# Mutations at the interface of a nanobody with an HxlR-family regulator

The target was an HxlR-family transcriptional regulator from Bacillota.

Target sequence: MKEKCDQYEVCPMVLVQKMLSGKWKILILWYLNYGVLRFNELQKQLPNVSQKVLSRQLQSMEEDGIIHREVYPTVPPRVEYSLTEVGKKLIPILEMMHGFGAEYLESHR

Starting nanobody (VHH), numbered sequentially along the chain: DVQLVESGGGLVQPGGSLRLSCAASGDVSRINSMGWYRQAPGKQRELVATIYRSGTKFYADSVKGRFTISRDNAKNTVYLQMNSLRPEDTAVYYCNAEILPLGGLVQRYWGQGTLVTVSS

In silico complex, binder last:
């Protein structure tokens, strides 16, 4: 039996939109490019994000394979987030988006 | 804090070339991007070129194909190679560095500027 949704799973733009859907996902990728971060360090970078929302978006990104979640069995447990090799491939795209934003802000200030 | 020092400006004829340098010192480990802005007298400041941590380069449309940004990581220095210069490129060129701070606020550091004059 053939799957009717193959065209959506094969369309690169639909895939990318799905992967980046979420208020904070682009910014999470941006800050993880700087280095490995713990949950509370990410939360500090994202003004007014609730713990519940941040946790859900991180879980979604982990399931999509663009971030890695590492749990160290300390007391209390230490949880760290980093970019996967796949997630790192998004960074040049986000940097071009930043360049657009910087040019936009400069010309409208 | 980051300190930025530009050099390489000067007077050049149309069609000529100049190479600008910007050396960064201080807390350079947190720099996310470095680049160049310019401002001509009586004009609004504009972005010229940016180089990012990953090596991605962004150029304003007005300079594409003529200017090349590059970086020497060992020296924490970025360069702007300016070819096929035009009188419209006359401006003070400012080096800029952007830092990714905790708390989400963007911090930008600026050099003192270096004057480029393109005149016959």
């Amino acid at each position: 039996m053939k799957e009717k949704c193959d065209q959506y799973e094969v369309c690169p733009m639909v895939l990318v939109q799905k992967m980046l859907s979420g208020k904070w996902k682009i910014l999470i990728l941006w800050y993880l490019n700087y280095g490995v971060l713990r949950f509370n360090e990410l939360q500090k970078q994202l003004p007014n994000v609730s713990q519940k929302v941040l946790s859900r978006q991180l879980q979604s990104m982990e399931e999509d394979g663009i971030i890695h979640r590492e749990v160290y069995p300390t007391v209390p447990p230490r949880v760290e987030y980093s970019l996967t090799e796949v997630g790192k491939k998004l960074i040049p795209i986000l940097e071009m988006m930043h360049g657009f934003g910087a040019e936009y802000l400069e010309s409208h200030r | 804090d980051v300190q930025l020092v530009e050099s390489g400006g000067g007077l050049v004829q149309p069609g000529g070339s100049l190479r600008l340098s910007c050396a960064a010192s201080g807390d350079v480990s947190r720099i996310n991007s470095m680049g160049w802005y310019r401002q001509a007298p009586g004009k609004q400041r504009e972005l010229v070129a940016t180089i990012y941590r990953s090596g991605t380069k962004f150029y304003a449309d007005s300079v594409k194909g003529r200017f090349t940004i590059s970086r020497d990581n060992a020296k924490n220095t970025v360069y702007l190679q300016m070819n096929s210069l035009r009188p419209e490129d006359t401006a003070v060129y400012y080096c800029n560095a952007e830092i990714l701070p905790l708390g989400g606020l963007v911090q930008r550091y600026w050099g003192q500027g270096t004057l480029v004059t393109v005149s016959s």

All structures and effects on binding were computed predictions, and none was confirmed by experiment.

## Contacts with target Q45 and the E95–E103 stretch

The first round introduced G103→S in the binder's CDR3, and binding was expected to stay level with the baseline, the starting design. The glycine backbone had hydrogen-bonded to target Q45, whereas serine only grazed target K44 and Q45. That bond seemed dispensable, and the baseline was kept.

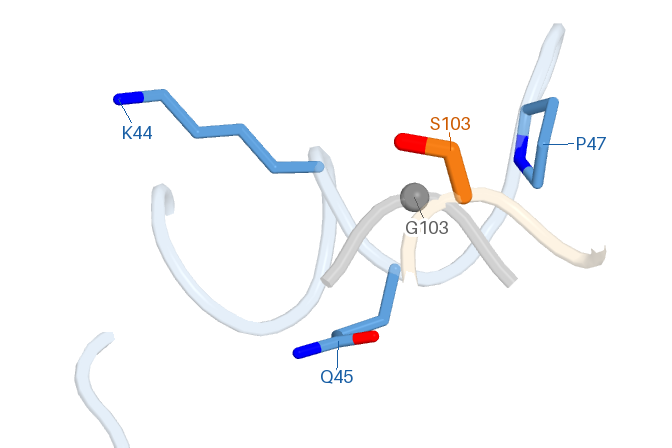
G103→S beside target K44, Q45 and P47, with the old side chain in gray, the new one in orange and target residues in blue. These views use one predicted model apiece and draw its polar contacts as dashes; the text goes by what most predictions agree on, which may be fewer bonds.

In the modelling, F58→D in CDR2 appeared to compromise binding severely and was discarded. The phenylalanine had rested against target M96, G99, F100 and E103; with aspartate, the complex could not be placed reliably. Losing a ring from this largely nonpolar patch, and adding a negative charge near target E103, probably both contributed.

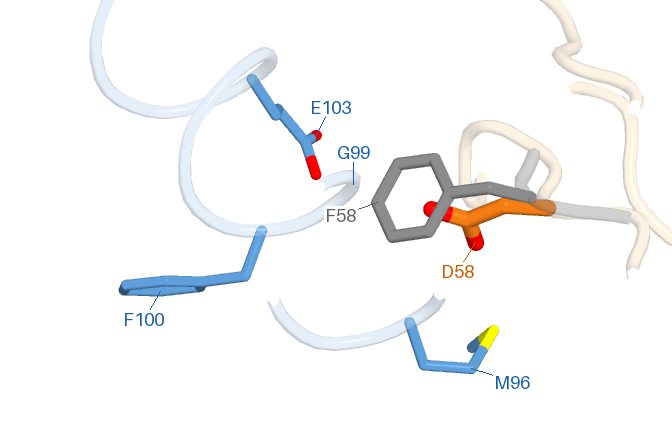
F58→D with target M96, G99, F100 and E103.

The binder with S54→Y, also in CDR2, was predicted to underperform the baseline. Serine had hydrogen-bonded to target E95 through its backbone and its hydroxyl. Tyrosine kept the backbone bond and reached target I91, but its large ring may have crowded the site. It was not adopted.

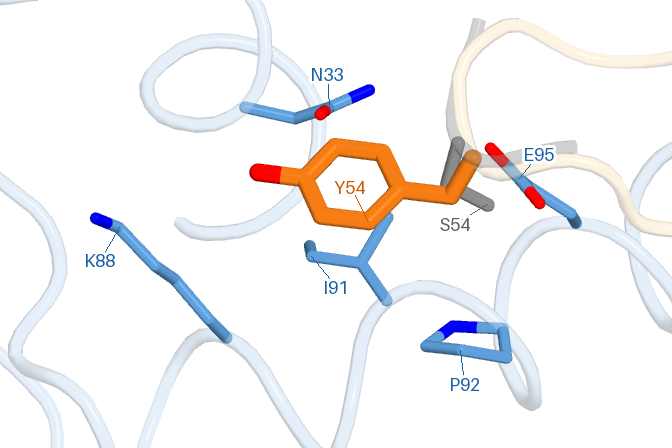
S54→Y with target N33, I91, P92 and E95.

In the next round, R30→P in CDR1 kept predicted binding steady. Proline lay against target Y34 as arginine had, suggesting that this contact needed no positive charge. Elsewhere, binder N32 gained contact with target Y34, while binder R108 lost its salt bridge to target E106. The baseline was unchanged.

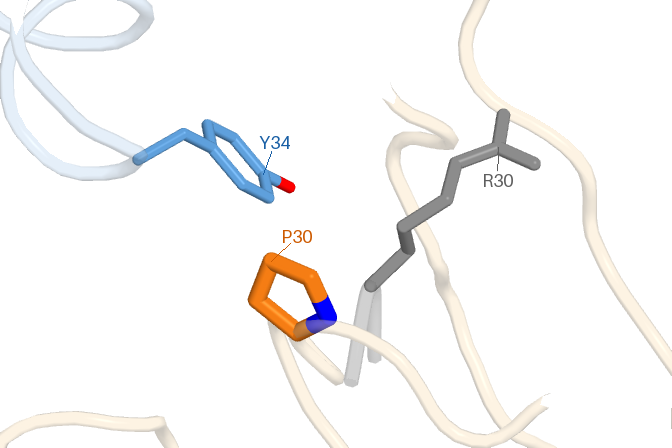
R30→P beside target Y34.

The S54→L variant was predicted to lose a great deal of affinity and was dropped. Like tyrosine, leucine leaned on target I91, but it preserved no hydrogen bond to target E95, even through the backbone. Its branched bulk may have displaced CDR2 from the helix, which could explain the heavier penalty.

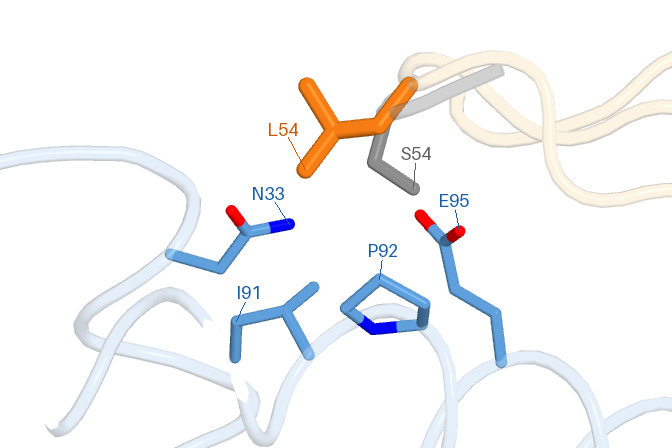
S54→L with target N33, I91, P92 and E95.

## CDR3 and CDR1 around target Y34 and Q45

With L100→I in CDR3, binding was expected to remain at the baseline level. Leucine had nestled against target W30, Y31 and Y34, while isoleucine, which branches closer to the backbone, retained only Y34. The wider aromatic contact apparently added little, and leucine stayed.

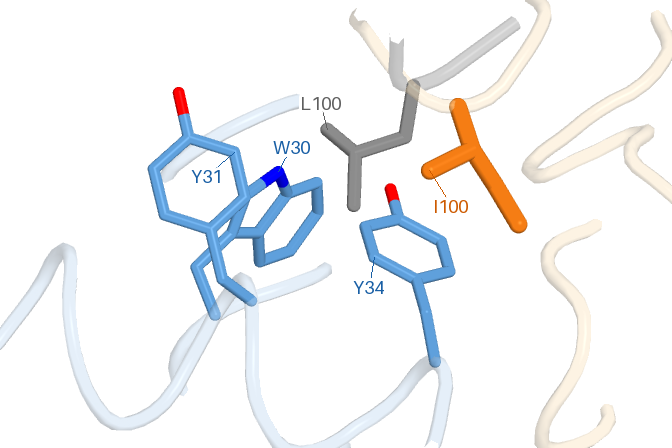
L100→I with target W30, Y31 and Y34.

G103→Q appeared neutral in the calculations and was not retained. Glutamine gave up the backbone hydrogen bond to target Q45 and merely brushed target K44, Q45 and P47. Together with the serine result, this suggested a position that tolerated polar side chains without profiting from them.

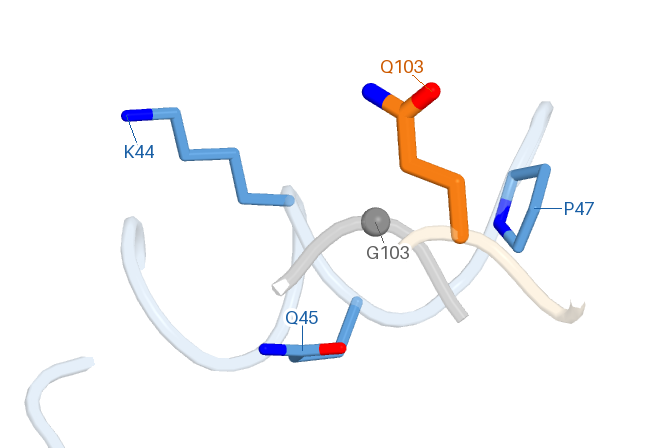
G103→Q with target K44, Q45 and P47.

The binder carrying L102→F in CDR3 matched the baseline in predicted binding. Both leucine and phenylalanine made only glancing contact with target Q45, so the larger ring seemed to find no surface to cover. The baseline stood.

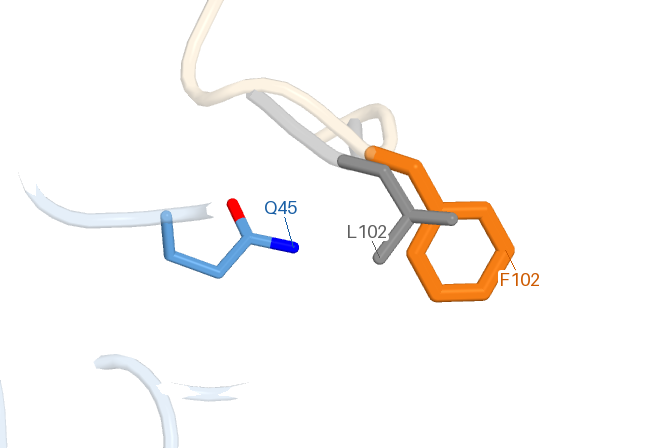
L102→F near target Q45.

N32→L in CDR1 lowered predicted binding and was rejected. Asparagine had sat against target W30, and leucine touched both W30 and Y34. Binder L100 lost target W30 and binder R108 lost its salt bridge, but the same losses had been harmless with R30→P. The contacts thus left the decline unexplained, although a preference for a polar amide was plausible.

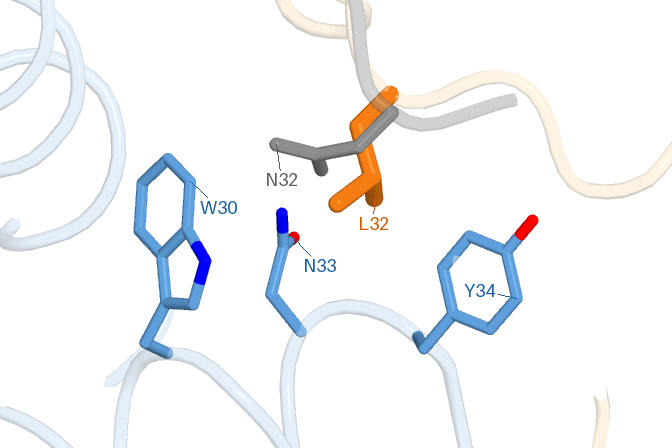
N32→L with target W30, N33 and Y34.

## CDR2 and the loop residues facing target Y34

The F58→W variant was predicted to keep the affinity of the baseline. Tryptophan covered target M96, G99 and E103, though it no longer reached target F100. A different aromatic ring seemed able to do the same job with no advantage, so phenylalanine remained.

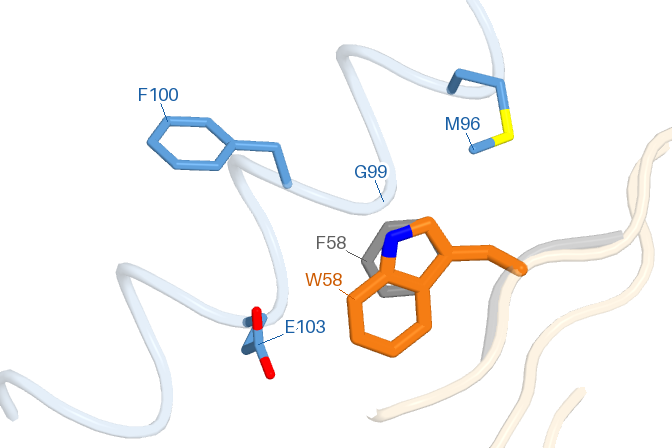
F58→W with target M96, G99, F100 and E103.

Once R53→K was introduced in CDR2, binding was expected to increase, and this variant became the baseline. Arginine had lain against target Y34, whereas lysine hydrogen-bonded to the backbone of target N33 and Y34. Binder N32 also shifted from target W30 to Y34 and formed a hydrogen bond with target N33. The compact amine of lysine may have suited the backbone carbonyls at this helix end better than the broad guanidinium of arginine.

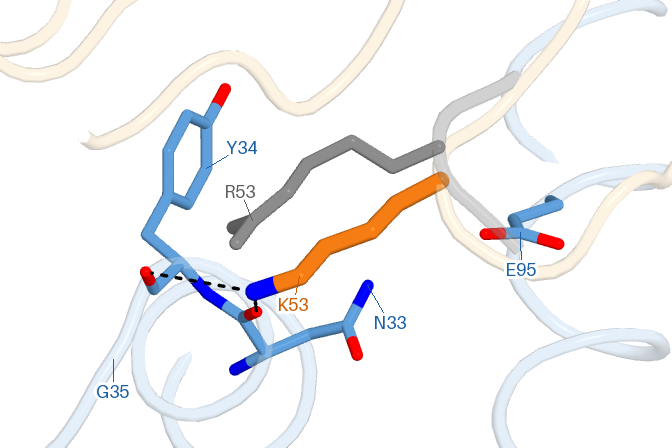
R53→K with target N33, Y34, G35 and E95.

In the modelling, I99→A in CDR3 appeared to boost binding further, and it was carried forward alongside K53. Neither isoleucine nor alanine did more than skim target Y34. The change showed instead at binder N32, which settled against target W30 and N33 and hydrogen-bonded to the W30 backbone. Removing bulk may therefore have acted indirectly, letting CDR1 sit closer to the target.

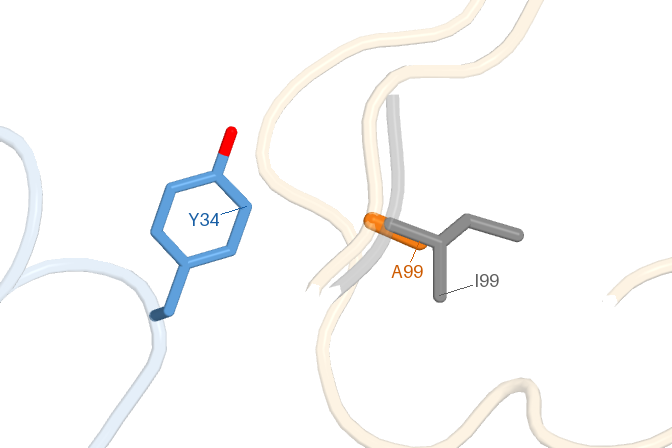
I99→A near target Y34.

The binder with F58→S was predicted to bind less well than this new baseline and was set aside. Of the patch that phenylalanine had covered, serine made only faint contact with target G99. Binder T56 also lost target M96, and binder R45 lost its salt bridge to target E106. A penalty from an uncharged residue suggested that the ring itself mattered.

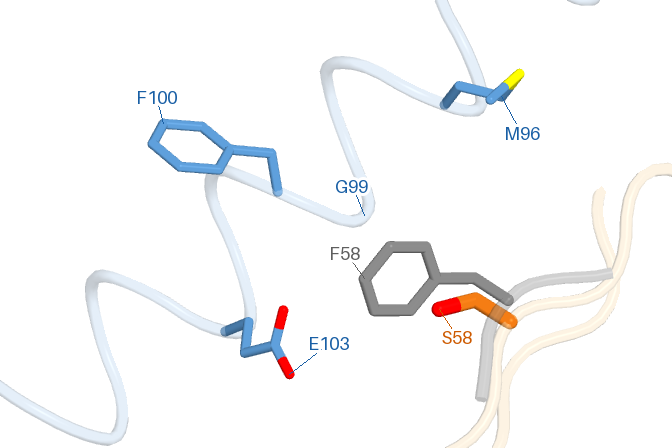
F58→S with target M96, G99, F100 and E103.

S54→Y, repeated on the R53→K/I99→A baseline, again lowered predicted binding and was not kept. Tyrosine touched target N33 and I91 and preserved the backbone bond to target E95, but lost the side-chain bond. As before, additional contact did not seem to offset the cost of a large residue.

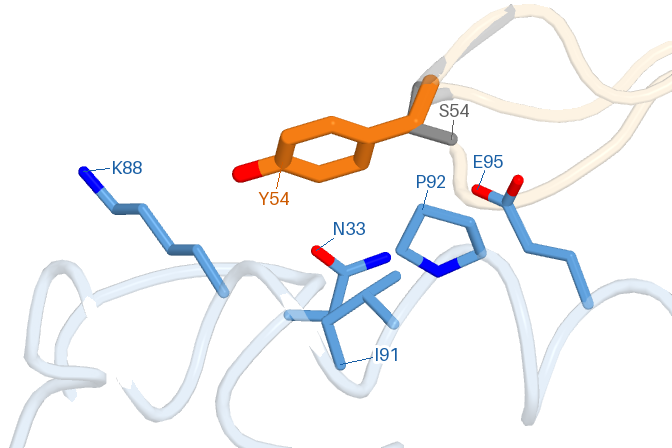
S54→Y with target N33, I91, P92 and E95.

The K57→L variant in CDR2 was expected to hold the baseline's affinity. Lysine and leucine both lay at the very edge of contact with target M96, which probably explained why removing the charge mattered so little. A new contact between binder L100 and target L37 brought no evident benefit, and lysine was retained.

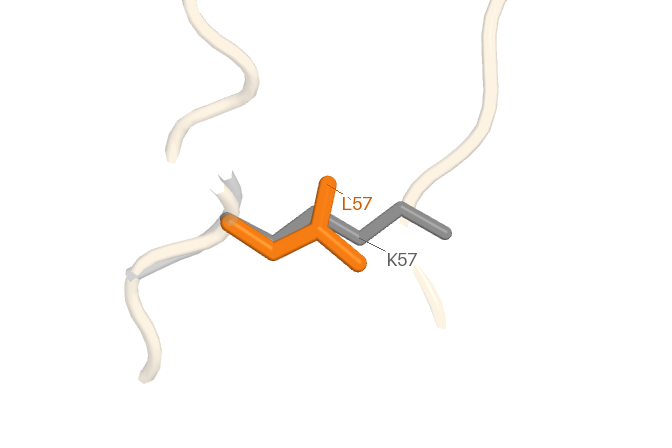
K57→L, with no target residue close enough to be drawn.

With S54→A, binding was expected to stay level, and the baseline was left as it was. Alanine lacked the hydroxyl that had bonded to target E95 but kept the backbone hydrogen bond. This result pointed to bulk, more than loss of the hydroxyl, as the likely problem with tyrosine and leucine.

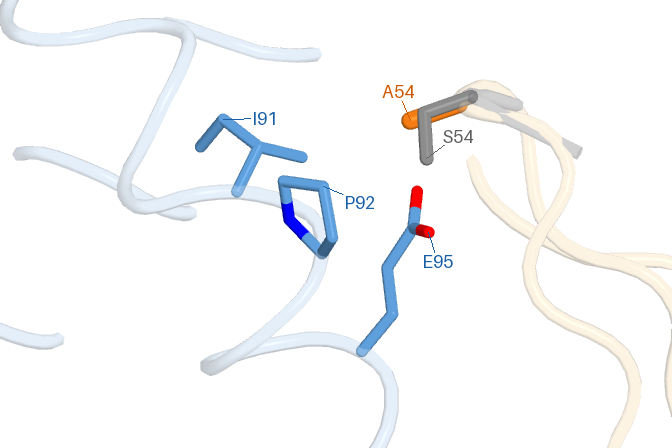
S54→A with target I91, P92 and E95.

## The descending side of CDR3

V106→I appeared to have no net effect on computed binding. Valine had pressed against target Y31 and Y34 and hydrogen-bonded through its backbone to target Q45. Isoleucine preserved these interactions and added packing against Q45, which binder L105 lost in turn. The exchange seemed to cancel out, and valine stayed.

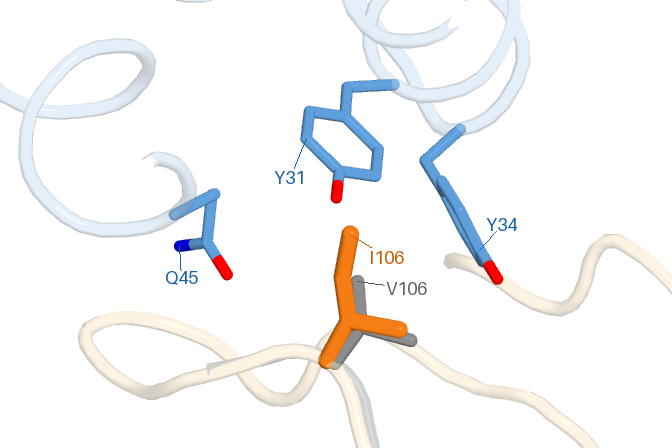
V106→I with target Y31, Y34 and Q45.

The binder with R108→Q was predicted to match the baseline and did not replace it. Arginine by then had only marginal contact with target E106, and glutamine had no consistent partner, so the charge seemed unnecessary. New hydrogen bonds from binder E98 to target W30 and Y34 yielded no clear gain.

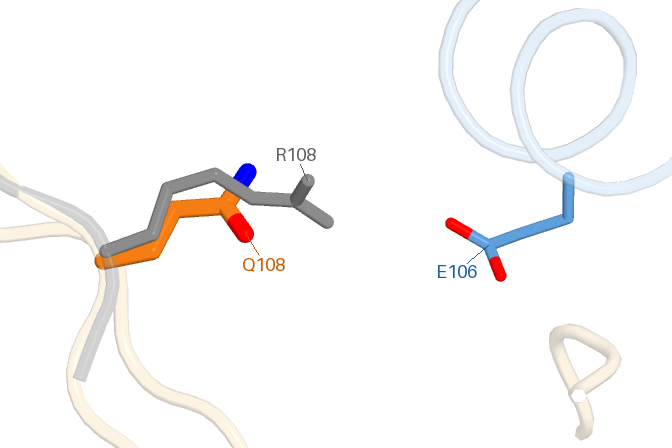
R108→Q near target E106.

## The resulting interface

The best design carried R53→K/I99→A. It was predicted to bind far better than the starting nanobody, and its interface was modelled with confidence.

Final sequence: DVQLVESGGGLVQPGGSLRLSCAASGDVSRINSMGWYRQAPGKQRELVATIYKSGTKFYADSVKGRFTISRDNAKNTVYLQMNSLRPEDTAVYYCNAEALPLGGLVQRYWGQGTLVTVSS

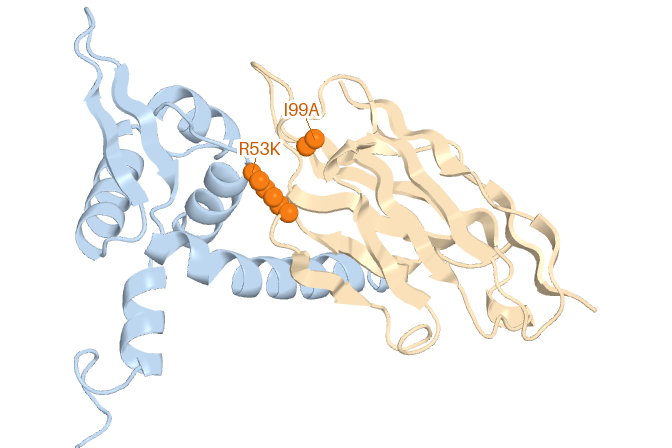
The whole final complex, with the target in pale blue, the binder in pale orange and the side chains that differ from the start as orange spheres.

Along the target helix bearing E95 to E103, the predictions favored an aromatic residue at binder position 58, either phenylalanine or tryptophan, over target M96 and G99. They also favored a small residue at binder position 54, serine or alanine, with its backbone bonded to target E95. Binder Y52, T56 and E98 supplied further hydrogen bonds to target E95 or H98, and framework R45 paired with target E106, but these positions were never varied.

Around target W30, N33 and Y34, the predictions favored lysine at binder position 53, reaching the target backbone, and asparagine at position 32, which formed hydrogen bonds there. Alanine was preferred to isoleucine at binder position 99, apparently by making room. Aliphatic residues at binder positions 100 and 106 covered target Y34, with isoleucine acceptable at either. Binder positions 30, 57, 102, 103 and 108 tolerated the substitutions tried without gaining from them.

The changes to avoid, by these predictions, were a small polar or acidic residue at binder position 58, a bulky residue at 54 and leucine at 32. Larger hydrophobic side chains brought no predicted gain wherever they were tried.